User: The target is an HPr family phosphocarrier protein from Sediminispirochaeta.

Target sequence: MVERTAAIKNRAGIHVRPSGVIIGALNELPVDVRAESDGYEVELNSVMALLSLGLVAGDRVKLKIEGSEAQKYADQIVELFERRYDFPPKENTPQKE

Starting nanobody, numbered sequentially: QVKLQESGGGLVQPGESLTLSCAVSVRDFSKYSLGWYRQAPGKQREMVASIVPDGRTKYLDSVKGRFTVSRDNTKNTVKLQMNSLKPEDTAIYYCNAQSVVGSNGYDYWGQGTQVTVSS

Predicted complex (target, then binder):
């Protein structure tokens, strides 16, 4: 079992769309992942489970990664949680008159 | 059809309070994850508060201790109590409801309510 901590960077938090991306990616890896935030822990086996953590930007989540290859995928799994999923605002958006 | 309607925005001075309310027209309201987001001009939309079906809450660090999110499952409402308002809290505030059906997730948004804190 490998433990890692991820800091949520997505400004909109881990809402339903990022949750779907993360769970989809985890389902393709040969690991089982549990996530804990503020004393509440879930298995990351569904979008609903991840969404139940209610993660906002700046939250830290502890990832408990199990499997014979847990160490191999640990950094990749942290990146999934720390990824920015939403587009930044455009700096020079033209306005039509 | 899911409909969300925010109310309670306005113009206030620094240090004042506002209460935002959102009416959510759904059958199984208690099963939704709810949240308040805000977007200031030129900035990304950010989640300021979330409240999940079992009532656990999360807050953006910059609003912790000042904002309180709550839900009333009998009235299908989610509220955001905003205390000690600062000019940096100026934004359009959006109510959000999220559901999962099978493996698919759905987001629903209100039209937003403006909160302006004078500088």
């Amino acid at each position: 079992m490998v433990e890692r901590t991820a800091a949520i960077k997505n400004r909109a938090g881990i809402h339903v769309r990022p949750s779907g991306v993360i769970i989809g990616a985890l389902n393709e890896l040969p690991v089982d992942v549990r996530a804990e935030s503020d004393g509440y822990e879930v298995e990351l086996n569904s979008v609903m489970a991840l969404l139940s953590l209610g993660l906002v930007a700046g939250d830290r989540v502890k990832l408990k990664i199990e499997g014979s290859e847990a160490q191999k995928y640990a950094d990749q799994i942290v990146e999934l949680f720390e990824r920015r999923y939403d587009f930044p605002p455009k700096e020079n958006t033209p306005q039509k008159e | 059809q899911v409909k969300l309607q925010e109310s309670g925005g306005g113009l206030v001075q620094p240090g004042e309070s506002l209460t935002l309310s959102c009416a959510v027209s759904v059958r199984d309201f208690s099963k939704y994850s709810l949240g308040w987001y805000r977007q200031a001009p030129g900035k990304q939309r950010e989640m300021v508060a979330s409240i999940v079906p079992d009532g656990r809450t999360k807050y953006l660090d910059s609003v912790k201790g000042r904002f309180t999110v709550s839900r009333d499952n009998t009235k299908n409402t989610v509220k955001l109590q905003m205390n000690s308002l600062k000019p940096e809290d100026t934004a359009i505030y959006y109510c959000n409801a999220q559901s999962v059906v099978g493996s698919n997730g759905y987001d629903y948004w209100g039209q937003g309510t403006q909160v302006t804190v004078s500088s």

Advisor: All structures and outcomes here are computed predictions, not measurements.

User: In the first trial, do Val52→Tyr and Lys58→Arg in CDR2, with Val101→Ser and Gly105→Glu in CDR3, make the binder stickier?

Advisor: No, it is predicted to be far less sticky. Originally, Val52 rests against target Ser52, and Lys58 forms salt bridges with target Asp38 and Asp59. The variant has no reliable placement, so no single substitution can be blamed.

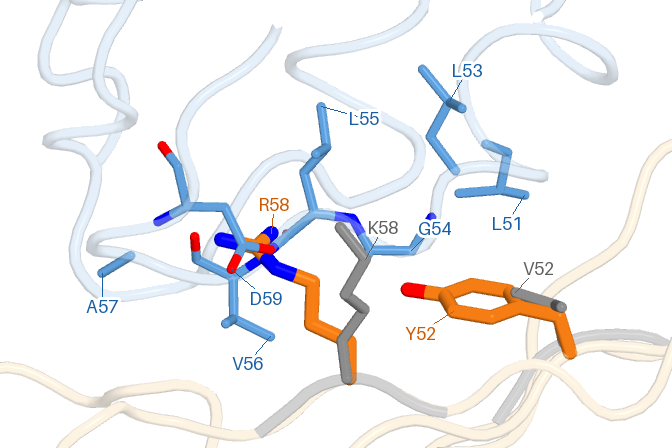
Lys58→Arg and Val52→Tyr overlaid on the earlier pose near target Leu53, Gly54 and Asp59, with old side chains gray, new ones orange and target residues blue. The close-ups each come from a single predicted structure, whose polar contacts are dashed; a bond that most other predictions lack is treated as absent in the text.

User: How do Ser33→Val in CDR1 and Tyr59→Phe in CDR2 look for binding?

Advisor: Promising: predicted binding improves, making this the current lead. Ser33 only grazes target Leu51, whereas valine packs against it, plausibly a better hydrophobic match. Either ring at 59 just brushes target Val56. The two effects are not separated.

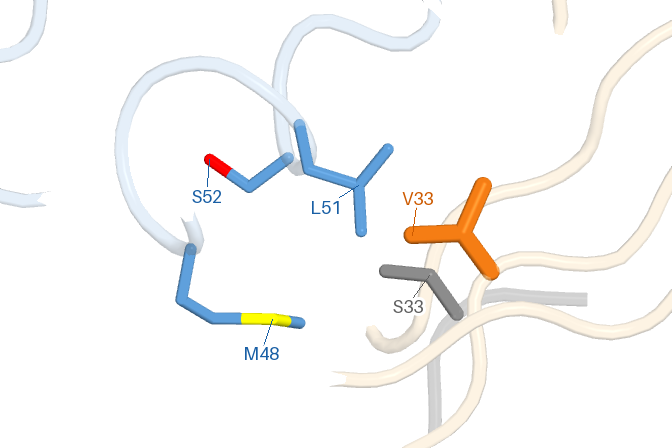
Ser33→Val beside target Met48, Leu51 and Ser52.

User: Do Ser50→Tyr in CDR2 and Gln98→Ser in CDR3 compromise recognition?

Advisor: Yes, severely, in the prediction. Tyrosine trades serine's hydrogen bond with the target's Gly54 backbone for one with its Leu51 backbone. Gln98 lies against target His15, Val16 and Leu51 and hydrogen-bonds to the Val16 backbone. Serine, probably too short, loses nearly all of that, though either substitution could be responsible.

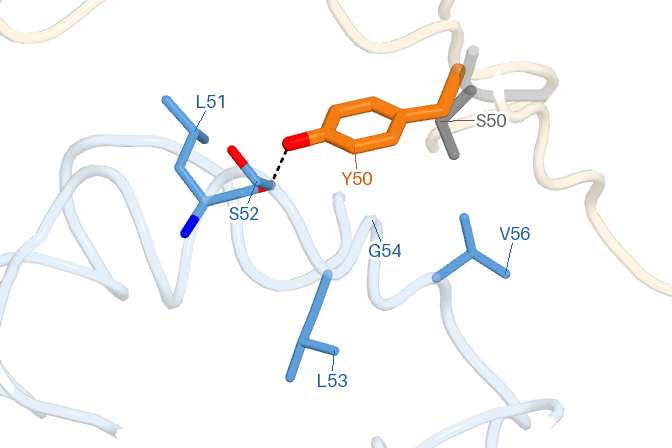
Ser50→Tyr near target Leu51 and Gly54.

User: Relative to the current lead, is Gln98→Glu alone tighter or looser?

Advisor: Tighter, as modelled, and it is carried forward. Glutamate has glutamine's reach and keeps the backbone hydrogen bond and the packing against target His15 and Val16, while losing Leu51. The contacts do not explain the gain.

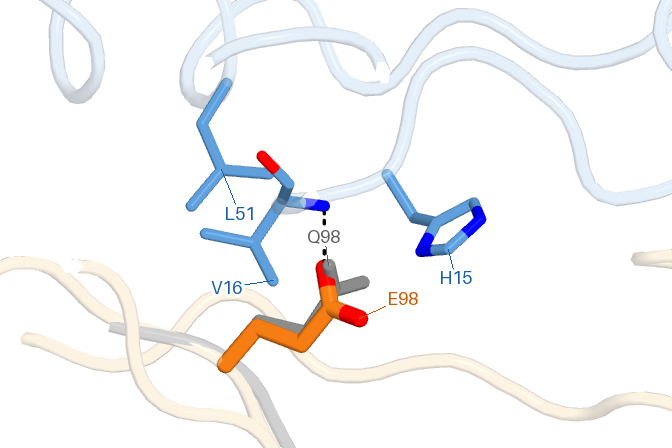
Gln98→Glu beside target His15, Val16 and Leu51.

User: Does Arg56→Phe in CDR2, with Glu98→Tyr, Ser99→Asn and Tyr106→Leu in CDR3, make it stickier?

Advisor: No, it is expected to be much less sticky. Arg56 normally lies against target Tyr40 and hydrogen-bonds to the target's Ser52 backbone, while positions 99 and 106 make only glancing contact. Replacing polar residues at 56 and 98 with rings may hurt, but no dependable pose emerges to check.

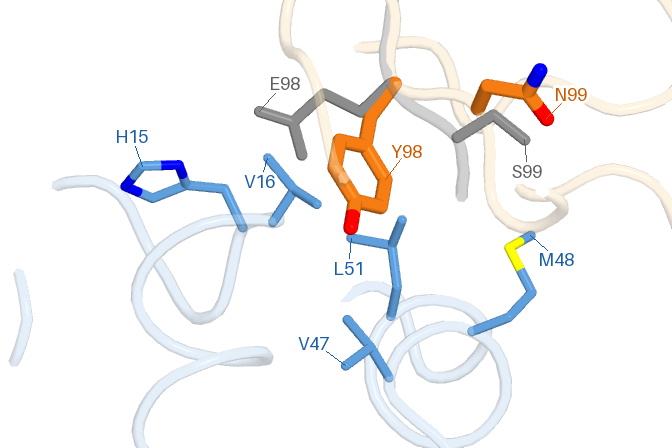
Glu98→Tyr and Ser99→Asn overlaid on the earlier pose near target His15, Val16 and Met48.

User: How does Val100→Ile in CDR3 look?

Advisor: Very poor; predicted binding deteriorates sharply. Both residues contact target Val47 and Met48, but the pose shifts with isoleucine. This hydrophobic spot may fit too closely to accept one extra carbon.

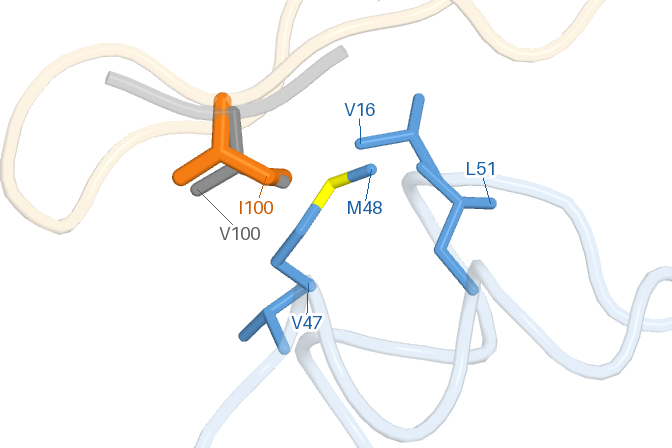
Val100→Ile beside target Val47 and Met48.

User: Do Lys58→Arg, Glu98→Gln, Ser99→Leu and Gly105→Ile compromise recognition?

Advisor: No, predicted recognition improves, and all four enter the current lead. Arg58 keeps lysine's hydrogen bond to target Ser37 and both salt bridges, and adds a hydrogen bond to the target's Leu53 backbone, as its several donor groups allow. Gln98 regains target Leu51. Leu99 and Ile105 turn glancing contacts into hydrophobic packing against target Met48 and Val16, respectively. The credit belongs to the set.

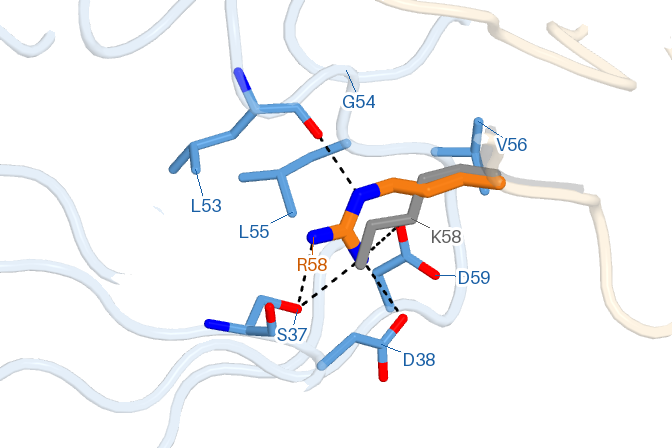
Lys58→Arg among target Ser37, Asp38, Leu53 and Asp59.

User: Is the Ser50→Val variant tighter or looser?

Advisor: Neither; predicted affinity roughly matches the current lead, which keeps serine. Valine still sits against target Gly54 but cannot hydrogen-bond to it. Binder Arg58 loses its salt bridge to target Asp38, while framework Leu60 gains contact with target Val56. Serine's hydrogen bond appears dispensable.

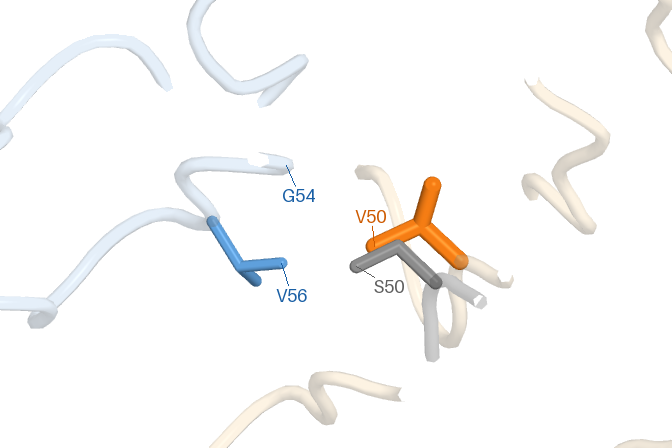
Ser50→Val near target Gly54 and Val56.

User: Do Arg58→Leu and Val100→Trp make it stickier?

Advisor: No, the model has it far less sticky and cannot place it with confidence. Leucine cannot supply arginine's salt bridges or hydrogen bonds, and tryptophan probably crowds target Val47 and Met48. Either might be enough.

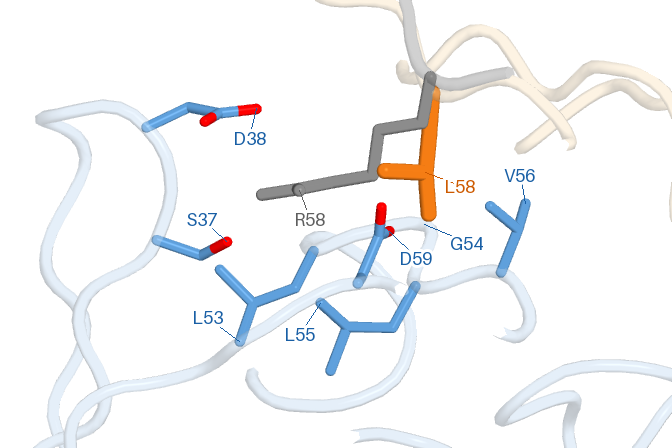
Arg58→Leu overlaid on the earlier pose near target Ser37, Asp38 and Asp59.

User: How does Arg58→Glu look?

Advisor: Poor; computed binding deteriorates. The binder docks differently, with Glu58 hydrogen-bonding to target His15 and the backbone of Val16 and Arg17. Repulsion from target Asp38 and Asp59, arginine's partners, likely disfavors the original arrangement.

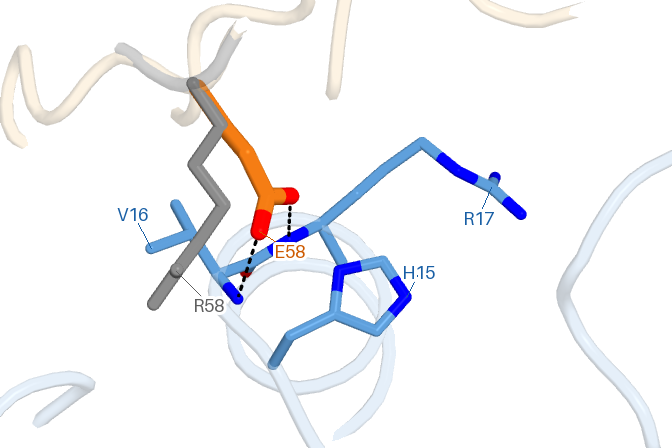
Arg58→Glu near target His15, Val16 and Arg17, with the old binder overlaid on the new pose.

User: Do Val52→Asp, Arg58→Lys, Gln98→Glu and Val101→Ala compromise recognition?

Advisor: Yes, predicted recognition suffers badly, with no credible pose. Lys58 and Glu98 both served in an earlier lead, and Val101 has no lasting target contact. That makes aspartate a suspect, since it puts a charge where valine packs against target Ser52, but it is not tested alone.

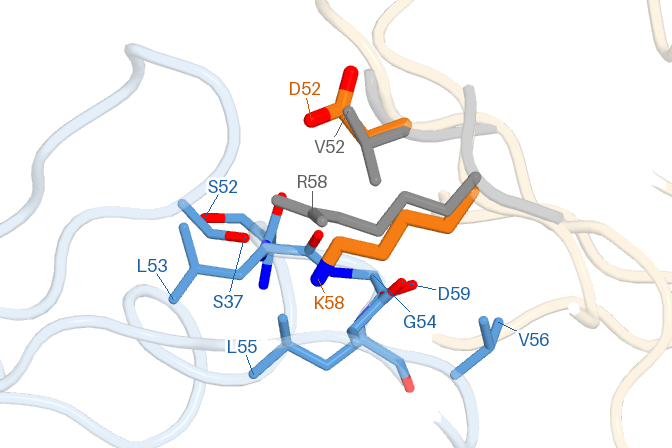
Arg58→Lys and Val52→Asp overlaid on the earlier pose near target Ser37, Ser52 and Asp59.

User: With Phe59→Leu and Val100→Thr, is the binder tighter or looser?

Advisor: Much looser, by prediction. Position 59 loses its faint contacts. Threonine, valine's shape but polar, loses target Met48 and only skims Val47, suggesting that this spot needs hydrophobicity too, though the effects are not separated. The pose shifts, breaking binder Arg58's salt bridge to target Asp38 and framework Gln44's hydrogen bond to the target's Asp86 backbone.

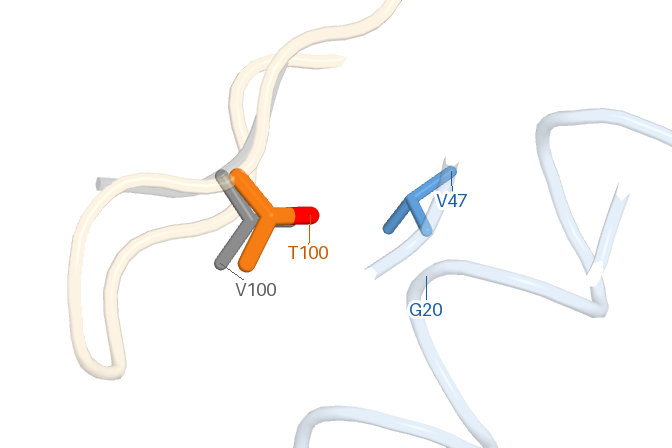
Val100→Thr near target Gly20 and Val47, with the old binder overlaid on the new pose.

User: Do Arg56→Leu and Leu99→Met make it stickier?

Advisor: No, it is predicted to be about equally sticky, and neither is kept. Leu56 still packs against target Tyr40 without arginine's hydrogen bond to target Ser52, so packing may be what matters there. Met99 touches target Met48 more lightly than leucine does, while binder Leu60 picks up target Val56.

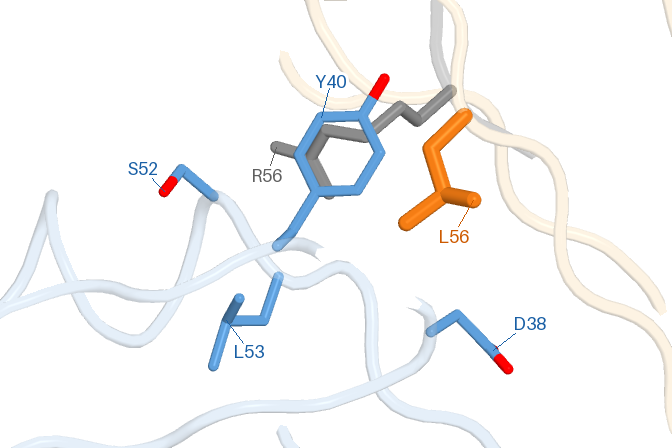
Arg56→Leu beside target Tyr40 and Ser52.

User: How do Arg58→Lys, Phe59→Tyr, Gln98→Tyr and Ile105→Ala look?

Advisor: Very poor; predicted binding falls steeply, and the docking is unresolved. Lys58 and Tyr59 restore starting residues, while alanine removes most of the side chain that meets target Val16. Both variants with Tyr98 lack a reliable pose, hinting that a ring fits badly near target His15, though both carry other changes.

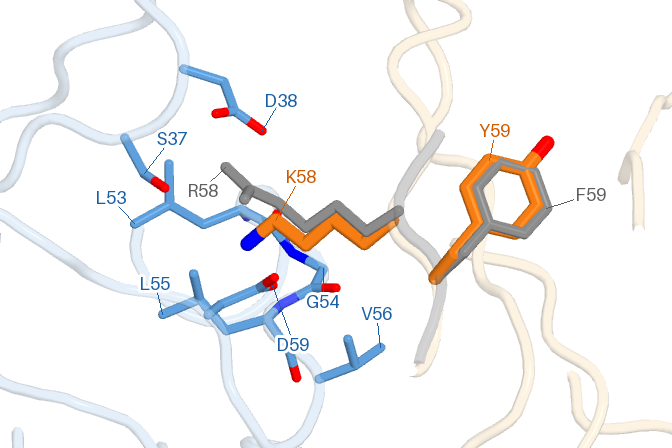
Arg58→Lys and Phe59→Tyr overlaid on the earlier pose near target Asp38, Val56 and Asp59.

User: Do Ser50→Gly, Val52→Ser and Asp54→Glu in CDR2, with Asp107→Glu in CDR3, compromise recognition?

Advisor: Yes, modelled recognition is compromised. Gly50 loses target Gly54, the new serine at 52 only grazes target Ser52, and Glu54 loses a faint contact with target Tyr40. Glu107 keeps aspartate's packing against target Val16. Smaller side chains may loosen CDR2's fit, as binder Arg56 and Arg58 also shed contacts.

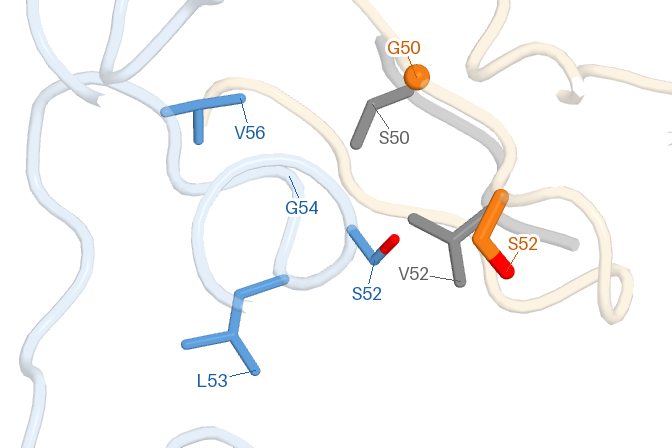
Val52→Ser and Ser50→Gly near target Ser52 and Gly54.

User: Is the Val33→Ile variant tighter or looser?

Advisor: Looser, in the prediction. Isoleucine reaches target Met48 and Ser52 as well as Leu51, but binder Val52 loses its contact with target Ser52. The larger side chain seems to gain contacts at a neighbor's expense.

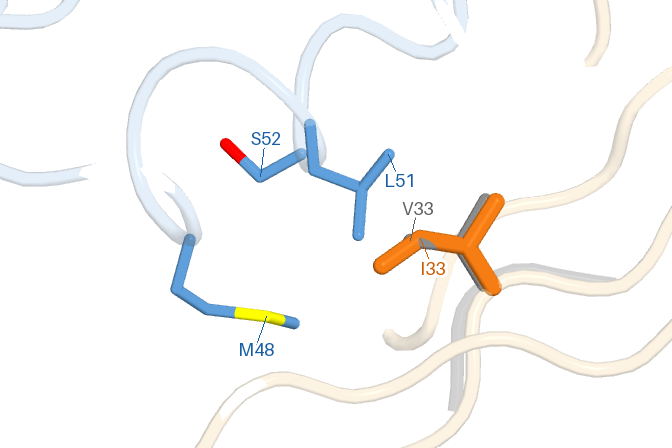
Val33→Ile beside target Met48, Leu51 and Ser52.

User: Which design is best overall, and what does this target want?

Advisor: The best carries Ser33→Val, Lys58→Arg, Tyr59→Phe, Ser99→Leu and Gly105→Ile. It is predicted to bind far better than the start, with a confidently modelled interface.

Final sequence: QVKLQESGGGLVQPGESLTLSCAVSVRDFSKYVLGWYRQAPGKQREMVASIVPDGRTRFLDSVKGRFTVSRDNTKNTVKLQMNSLKPEDTAIYYCNAQLVVGSNIYDYWGQGTQVTVSS

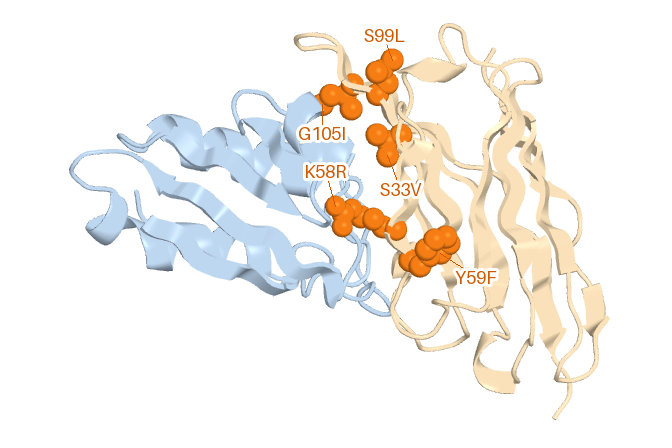
The final complex, with the target pale blue, the binder pale orange and side chains that differ from the start as orange spheres.

The predictions favor a positive residue at binder position 58, arginine in the best design, facing target Ser37, Asp38 and Asp59. They favor glutamine or glutamate at 98, reaching the target's Val16 backbone. Hydrophobic contacts come from Val33 against target Leu51, Leu99 and Val100 around target Met48, and Ile105 against target Val16. Val52 is worth keeping against target Ser52, while position 50 tolerates valine and 56 appears to tolerate leucine. Framework Tyr37, Gln44, Glu46 and Met47, never varied, hold the target's Arg11–Gly13 loop and its Arg84–Pro88 stretch.

The predictions argue against a negative charge at 58 and against enlarging the valines at 33 and 100, even by one carbon. Less certainly, since these come only in combinations, they disfavor leucine at 58, threonine at 100, replacing Val52, and serine or tyrosine at 98.